Nanobody substitutions against an acyl carrier protein

The target is an acyl carrier protein from Alphaproteobacteria.

Target sequence: METVDQEVRSRISAALQEIVGRPVAVADETDIVNDLGLDSLAIMNFVMALEDEYDISMPLDRMAEVQTVGDLVRTIEELRGDSRK

Starting nanobody, numbered sequentially rather than by an antibody scheme: DVQLVESGGGSVQAGGSLRLSCAASGKTISTYTVGWFRQAPGKEREGVAAGDWRGGRTYYADSVKGRFTVSLDNAENTVYLQMNSLKPEDTALYYCAAVRGAGLFIFIAEFYDYWGQGTQVTVSS

Predicted complex (target, then binder):
Amino acid sequence: METVDQEVRSRISAALQEIVGRPVAVADETDIVNDLGLDSLAIMNFVMALEDEYDISMPLDRMAEVQTVGDLVRTIEELRGDSRK
Amino acid sequence: DVQLVESGGGSVQAGGSLRLSCAASGKTISTYTVGWFRQAPGKEREGVAAGDWRGGRTYYADSVKGRFTVSLDNAENTVYLQMNSLKPEDTALYYCAAVRGAGLFIFIAEFYDYWGQGTQVTVSS
């Protein structure tokens, strides 16, 4: 559990750092849009990169509830866990 | 379906203020995420402000932070965009839009289902 959570969080942080072009401190409460200043293209590229990384599809109704890094981690774990079972 | 009608646009000198209204009918607007978008001639449509009323969050583009405020009047089923300290670069056609939830896509116009007709804002120097 912690290992999977740590792995997902680390990859999210790395993907954000690539897009922002600087180190970013992320926490579960970090609001991806408000706290990181990402524009629409950056957001779309970020989501697509995570879908490719984890071989998952993020349905719009699930993504509508994702605002923070913590929300995103939980969503990825759920989608990844469903496909592994 | 929800229907949205913008009003309150007009011409104003730089430094002035305007308040745009997005009046909703058909559905209770507080159950939607409402985004304000603008498009200047020859430019891409861009998100400027949004409210996720169920989550209690508001969002602002960097270019408008501290100057624009989005708010909700439940009694009038209306969302407002208060625009202060207006600059000529704020000149655009302003739209309100609504969707059940936008998540990360709060400023991505293609994810919004319902749109108003737009109201023109012109800021002269």
């Amino acid at each position: 559990m912690e290992t999977v959570d740590q792995e997902v969080r680390s990859r999210i942080s790395a993907a954000l750092q690539e897009i922002v072009g600087r180190p970013v401190a992320v926490a579960d409460e970090t609001d991806i849009v408000n706290d990181l200043g990402l524009d629409s293209l950056a957001i779309m590229n970020f989501v697509m990169a995570l879908e490719d990384e984890y071989d998952i599809s993020m349905p719009l109704d699930r993504m509508a509830e994702v605002q923070t890094v913590g929300d995103l981690v939980r969503t990825i774990e759920e989608l990844r866990g469903d496909s592994r079972k | 379906d929800v229907q949205l009608v913008e009003s309150g646009g007009g011409s104003v000198q730089a430094g002035g203020s305007l308040r745009l209204s997005c009046a909703a009918s058909g559905k209770t607007i507080s159950t939607y995420t409402v985004g304000w978008f603008r498009q200047a001639p020859g430019k891409e449509r861009e998100g400027v402000a949004a409210g996720d009323w169920r989550g209690g969050r508001t969002y602002y583009a960097d270019s408008v932070k501290g100057r624009f405020t989005v708010s909700l009047d439940n009694a009038e089923n209306t969302v407002y965009l208060q625009m202060n300290s207006l600059k000529p670069e704020d000149t655009a056609l302003y739209y309100c839009a609504a969707v059940r939830g936008a998540g990360l896509f709060i400023f991505i116009a293609e994810f919004y289902d319902y749109w108003g007709q737009g109201t023109q804002v012109t800021v002269s120097s």

All structures and binding outcomes here are computed predictions, and none comes from an assay.

Round 1. Entry A102F/L104T/F111M — predicted effect: unfavorable for binding. In CDR3 of the starting binder, A102 grazes target M63 and A64, F111 rests on target L60, and L104 lies against target I32, M63 and V66 while hydrogen-bonding to the V66 backbone. The variant cannot be placed reliably. A shorter, polar threonine may suit the hydrophobic patch poorly, but its effect is not isolated. The starting design remains the parent sequence.

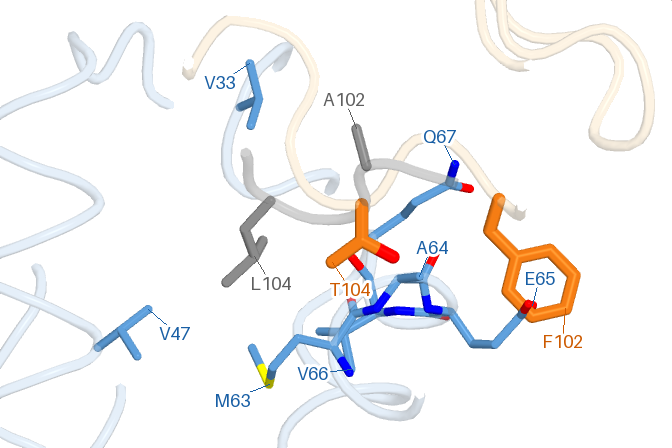
L104T and A102F overlaid on the parent pose near target M63, A64 and V66, with old side chains gray, new ones orange and target residues blue. These views use one predicted model apiece and draw its polar contacts as dashes; some don't hold up in repeat predictions, and the text doesn't count them.

Round 2. The predicted effect of A102S/I106P on binding, judged against the parent sequence, is a reduction. Binder A102 has only marginal contacts, while I106 leans on target V33. No dependable pose emerges for the variant. Proline removes a backbone NH and restricts the chain, so it could distort this stretch of CDR3, although the serine may also contribute.

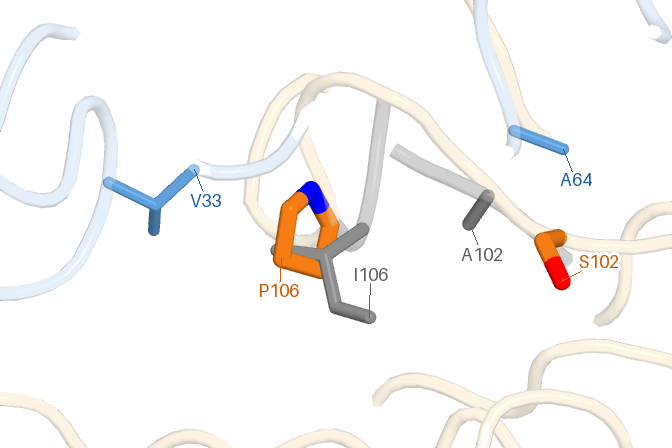
A102S and I106P beside target V33 and A64.

Round 3. The expected effect of R57N/Y59E is that binding gets weaker. In the parent's CDR2, R57 forms a salt bridge with target D31 and a hydrogen bond to target Q67. Binder Y59 hydrogen-bonds to the same residues and covers target V33 and N34. The new contacts are uncertain, but removing a positive charge and adding a negative one near target D31 plausibly turns attraction into repulsion.

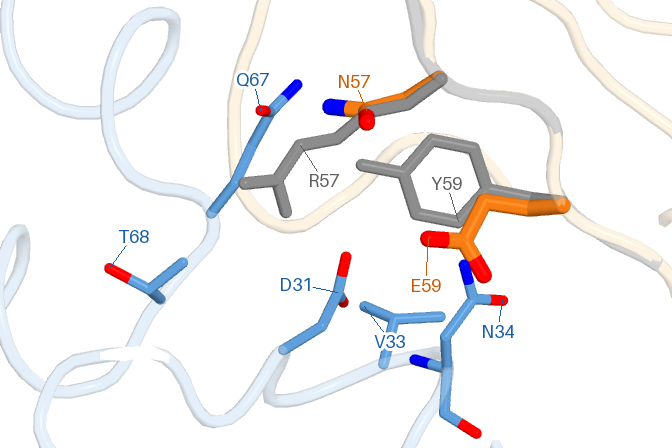
R57N and Y59E overlaid on the parent pose near target D31, V33, N34 and Q67.

Round 4. R57K/G101K/F107L on the binder: predicted binding up vs. the parent sequence. K57 keeps the salt bridge to target D31 but gives up the hydrogen bond to target Q67. Where G101 only brushed target A64, K101 lies against target E65 and forms a salt bridge with it. L107 retains the backbone hydrogen bond to target S40. Elsewhere, binder L104 and I106 lose their packing against target M63 and V33, respectively. The added charge pair may outweigh these losses, though no substitution can be credited alone. This variant becomes the parent sequence.

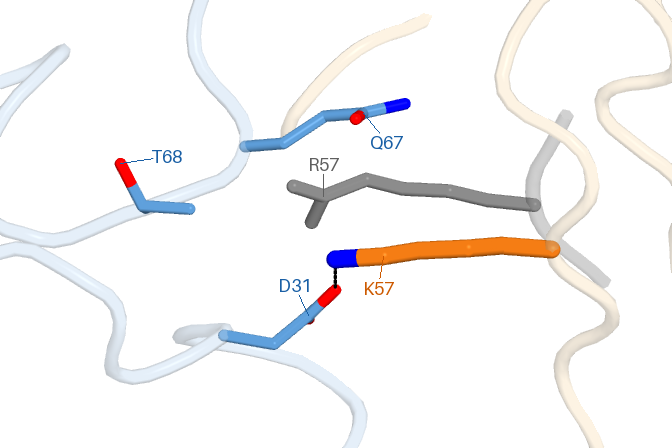
R57K beside target D31, Q67 and T68.

Round 5. With T58R/Y59V, the nanobody is predicted to rank far below the parent sequence as a binder. The parent's T58 makes a backbone hydrogen bond to target N34, and its Y59 hydrogen-bonds to target D31 while lying across D31, V33 and N34. The variant's placement is unresolved. Valine lacks both the reach and the hydroxyl of tyrosine, which could explain the drop, and a bulky R58 may add to it.

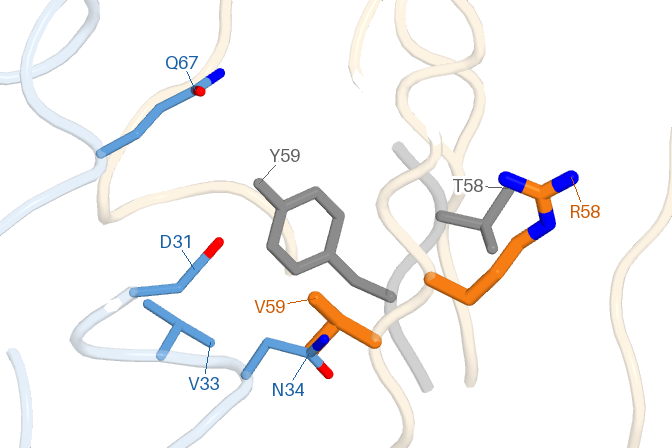
T58R and Y59V beside target D31, V33, N34 and Q67.

Round 6. Entry F105L/I108M — predicted effect: favorable for binding. F105 spanned target I43, M44, V47, L60 and M63, whereas the smaller L105 meets L60, M63 and A64. M108 covers target S40, I43 and M44, as isoleucine did. Binder L104 gains packing against target I43 and a backbone hydrogen bond with target M63. Meanwhile, binder K101 loses its salt bridge to target E65, and binder F111 loses its packing against target M44. A smaller residue at 105 may let the loop backbone seat better, but the methionine could share the credit. Both substitutions carry forward into the parent sequence.

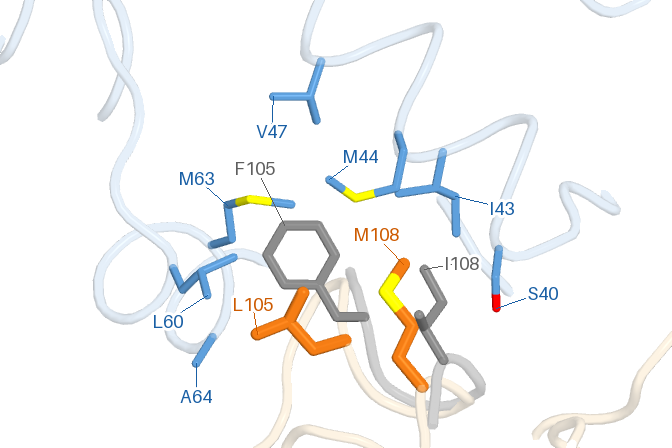
F105L and I108M among target S40, I43, M44, V47, L60 and M63.

Round 7. The computed effect of Y59L/F111M on binding, judged against the parent sequence, is a large reduction. In this parent, Y59 hydrogen-bonds to target D31 and Q67 and rests on V33 and N34, while binder F111 meets target L60. Modelling gives no trustworthy arrangement for the variant. Leucine is hydrophobic but cannot supply tyrosine's side-chain hydrogen bonds, a possible cause of the loss.

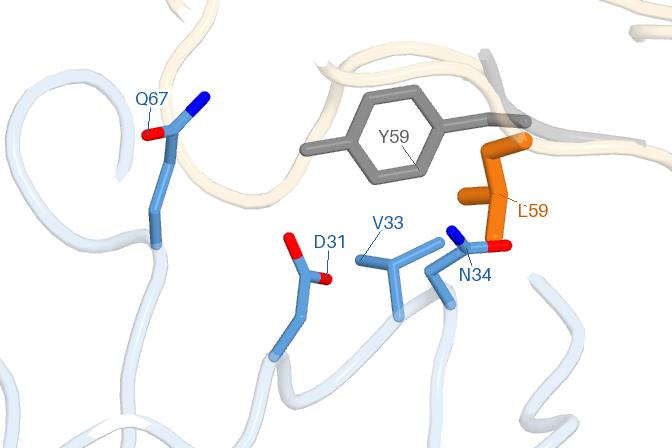
Y59L overlaid on the parent pose near target D31, V33, N34 and Q67.

Round 8. The expected effect of Y59Q/L107A is that binding gets much weaker. The parent's L107 now only skims target S40, so suspicion falls mainly on the well-connected Y59, though there is no reliable pose to check. Glutamine can form hydrogen bonds, but it offers no flat ring to lay over target V33 and N34.

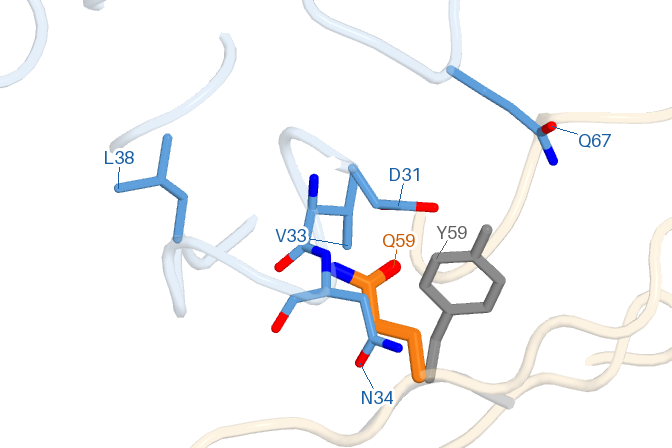
Y59Q overlaid on the parent pose near target D31, V33, N34 and Q67.

Round 9. A102V/L104E on the binder: predicted binding sharply down vs. the parent sequence. A102 is peripheral, but L104 nestles among target I32, I43 and V66 and pairs its backbone with target M63 and V66. The variant finds no clear binding position. Burying a carboxylate among those nonpolar side chains would be costly, which makes L104E the more obvious suspect.

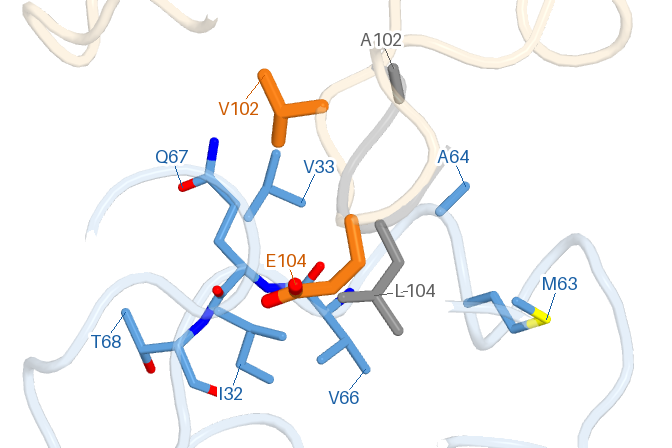
A102V and L104E overlaid on the parent pose near target I32, M63, A64 and V66.

Round 10. With K57M/A102V, the nanobody is expected to rank far below the parent sequence as a binder. Methionine approaches lysine in length but has no charge to pair with target D31. Valine adds branching where alanine lightly meets target M63 and A64. Either could hurt, particularly as A102V also appears in round 9, and the modelled complex is too uncertain to distinguish them.

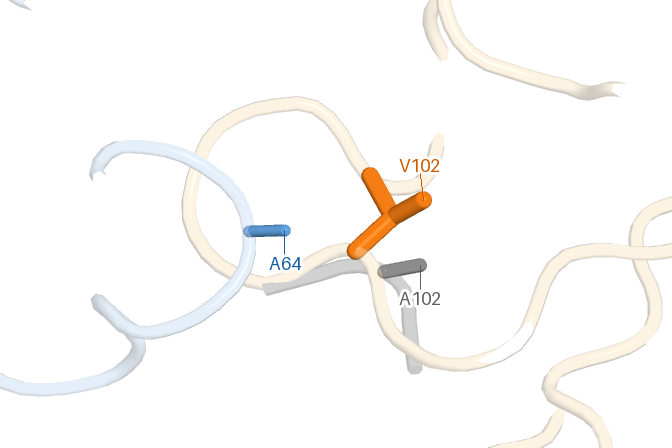
A102V beside target A64.

Round 11. Entry G103F/L105D/L107I — predicted effect: strongly unfavorable for binding. The parent's G103 forms a backbone hydrogen bond with target A64, its L105 sits against target L60, M63 and A64, and its L107 hardly reaches target S40. The new contacts cannot be assigned. Phenylalanine may obstruct the close backbone approach that glycine allows, while aspartate would bring charge onto a hydrophobic surface.

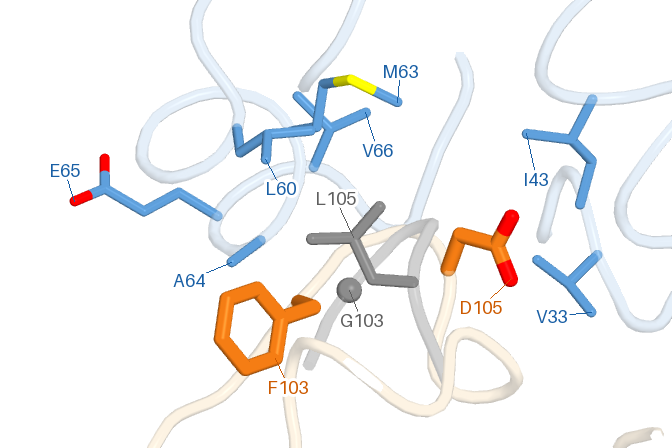
G103F and L105D overlaid on the parent pose near target L60, M63, A64 and V66.

Round 12. The modelled effect of Y59R/K101F/G103F on binding, judged against the parent sequence, is a large reduction. Binder K101 has only glancing contact with target A64 and E65, whereas Y59 and G103 both hydrogen-bond to the target. No credible pose results. Disturbing the CDR2 tyrosine and the CDR3 backbone pairing together seems a likelier cause than losing the lysine.

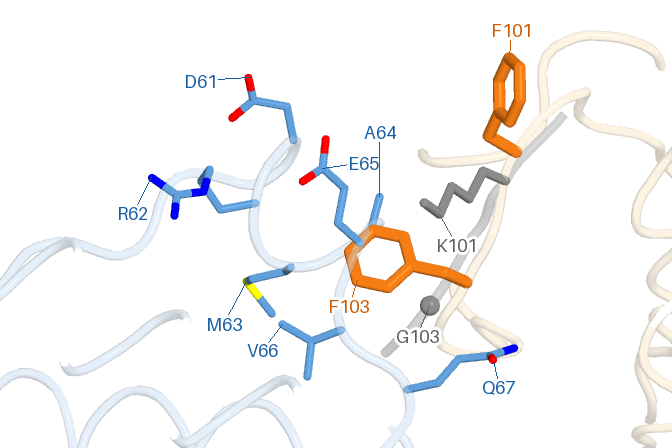
K101F and G103F overlaid on the parent pose near target M63, A64, E65 and V66.

Round 13. The expected effect of D52E/Y59K is that binding gets much weaker. In the parent, both D52 and Y59 hydrogen-bond to target Q67; where their replacements sit is unclear. Lysine could in principle pair with target D31, but it would not reproduce the ring's fit over target V33 and N34. The longer glutamate might also misplace the acid facing target Q67.

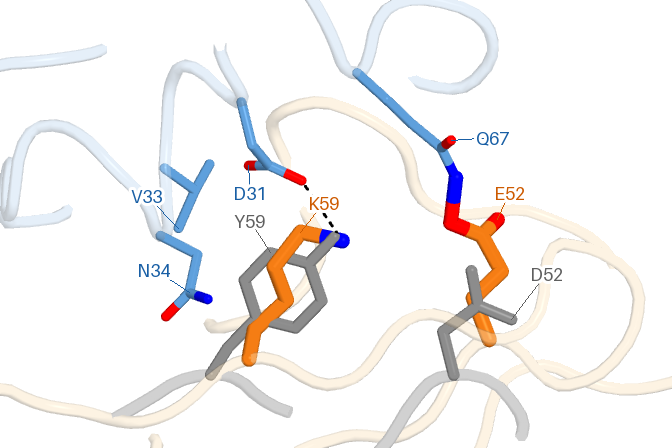
D52E and Y59K beside target D31, V33, N34 and Q67.

Round 14. K57Y/A102L on the binder: computed binding far down vs. the parent sequence. As in round 10, the charge facing target D31 disappears while the side chain beside target M63 and A64 grows. The variant has no settled pose, so a lost salt bridge and crowding at binder position 102 both remain plausible explanations.

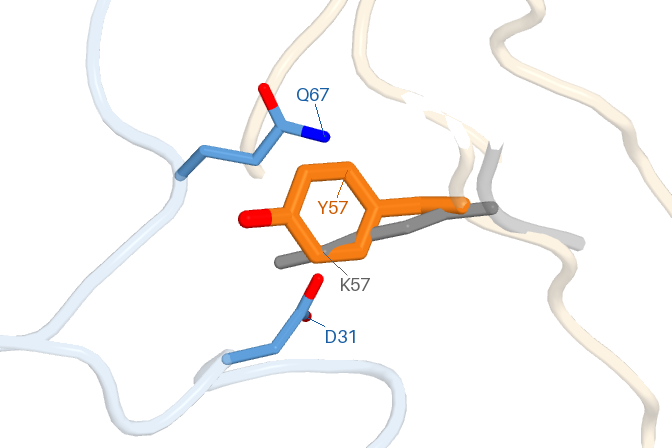
K57Y beside target D31 and Q67.

Round 15. With Y59V/L105I, the nanobody is predicted to rank far below the parent sequence as a binder. Here the new contacts can be read. V59 only grazes target V33 and N34, and the hydrogen bonds to target D31 and Q67 are gone. I105 keeps target M63 and A64 but loses L60. These losses suggest that side-chain reach and shape matter, although the cost cannot be divided between the two positions.

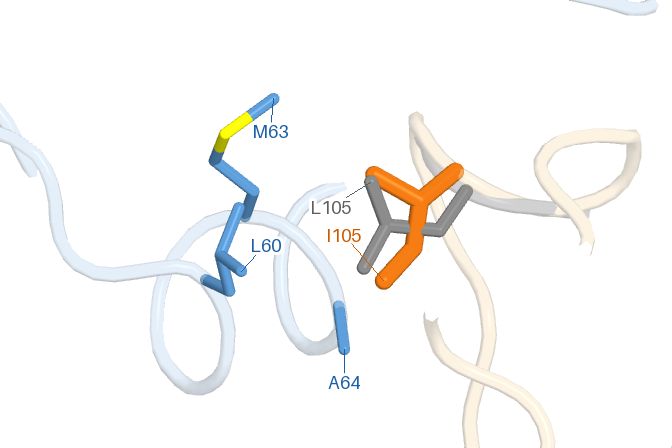
L105I beside target L60, M63 and A64.

Round 16. Entry G55T/F111P — predicted effect: favorable for binding. In CDR2, G55 had no lasting contact with the target, and T55 merely brushes target Q67. In CDR3, P111 gives up the contact that F111 made with target L60, and L105 no longer presses on target A64. The contacts do not explain the gain. Proline might steady the loop, but that is conjecture. This variant becomes the parent sequence.

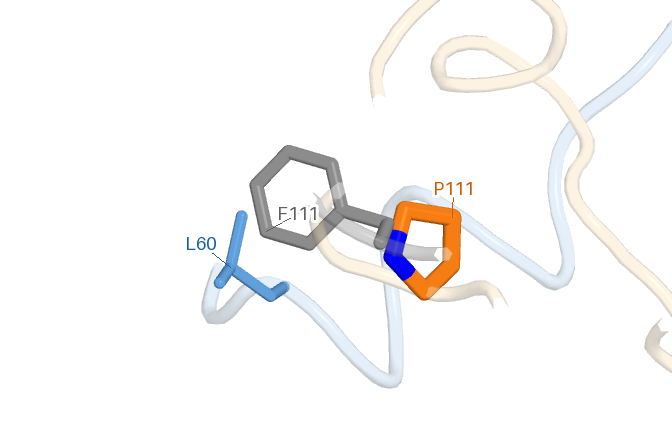
F111P beside target L60.

Round 17. The predicted effect of D52N/E110Q on binding, judged against the parent sequence, is about neutral. The hydrogen bond from binder D52 to target Q67 fades to a light touch with asparagine, as does the packing of binder E110 against target L60 with glutamine. Binder I106 regains contact with target V33, perhaps in compensation. Neither acid appears essential, and the parent sequence is kept.

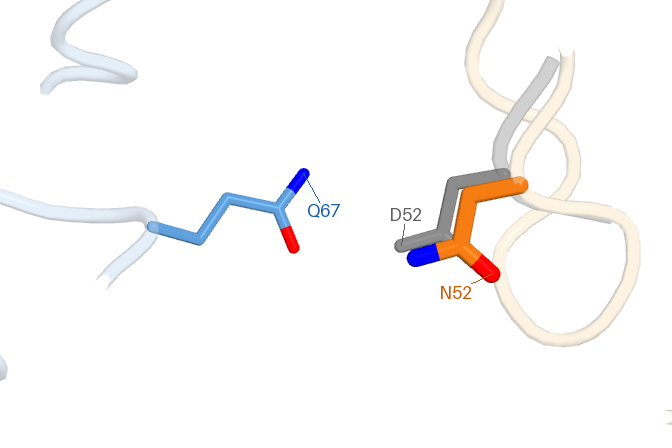
D52N beside target Q67.

Round 18. The expected effect of G103T/L105G is that binding gets much weaker. The parent's G103 pairs with the backbone of target A64, and its L105 rests against target L60 and M63. The variant cannot be positioned with confidence. Threonine may hinder the backbone pairing, while glycine at 105 leaves no side chain to cover the hydrophobic patch.

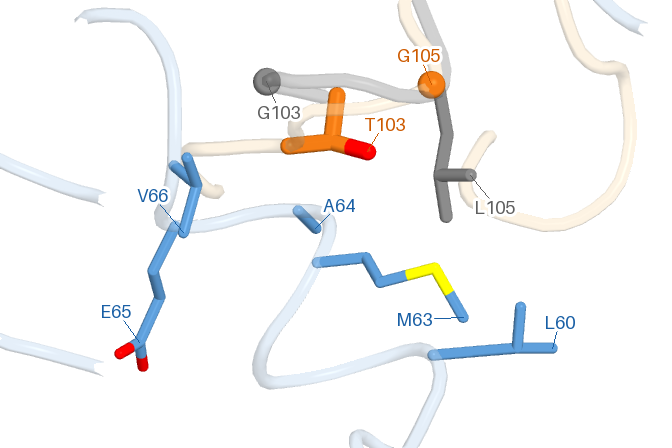
G103T and L105G overlaid on the parent pose near target L60, M63 and A64.

The best design overall comes from round 16 and carries G55T/R57K/G101K/F105L/F107L/I108M/F111P. It is predicted to bind far better than the starting nanobody, with moderate confidence in the modelled interface.

Final sequence: DVQLVESGGGSVQAGGSLRLSCAASGKTISTYTVGWFRQAPGKEREGVAAGDWRTGKTYYADSVKGRFTVSLDNAENTVYLQMNSLKPEDTALYYCAAVRKAGLLILMAEPYDYWGQGTQVTVSS

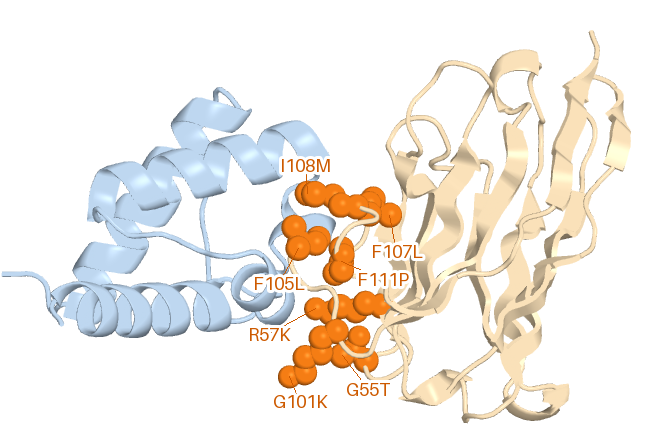
The whole final complex, with the target pale blue, the binder pale orange and side chains that differ from the start as orange spheres.

Against this target, the predictions favor a binder that engages a polar patch with CDR2 and a hydrophobic patch with CDR3. Every round combines substitutions, so the preferences at single positions are inferences.

In CDR2, they favor tyrosine at 59, which combines hydrogen bonds to target D31 and Q67 with a ring over target V33 and N34. Every variant that replaces it fares worse, whether the replacement is aliphatic, polar or charged. They also favor a positive side chain at 57 to pair with target D31, alongside the backbone hydrogen bond from binder T58 to target N34.

In CDR3, they favor glycine at 103 and leucine at 104, which together pair with the backbone of target M63, A64 and V66 while the leucine fits among target I32, I43 and V66. Leucine at 105 covers target L60 and M63, and methionine at 108 covers target S40, I43 and M44. The binder does not appear to need an aromatic ring at 105, 107 or 111, or a negative charge at 52 or 110.

The changes to avoid, by these predictions, are replacing binder Y59, removing the charge at 57, enlarging the small residues at 102 and 103, and putting polar, acidic or very small residues at 104 or 105.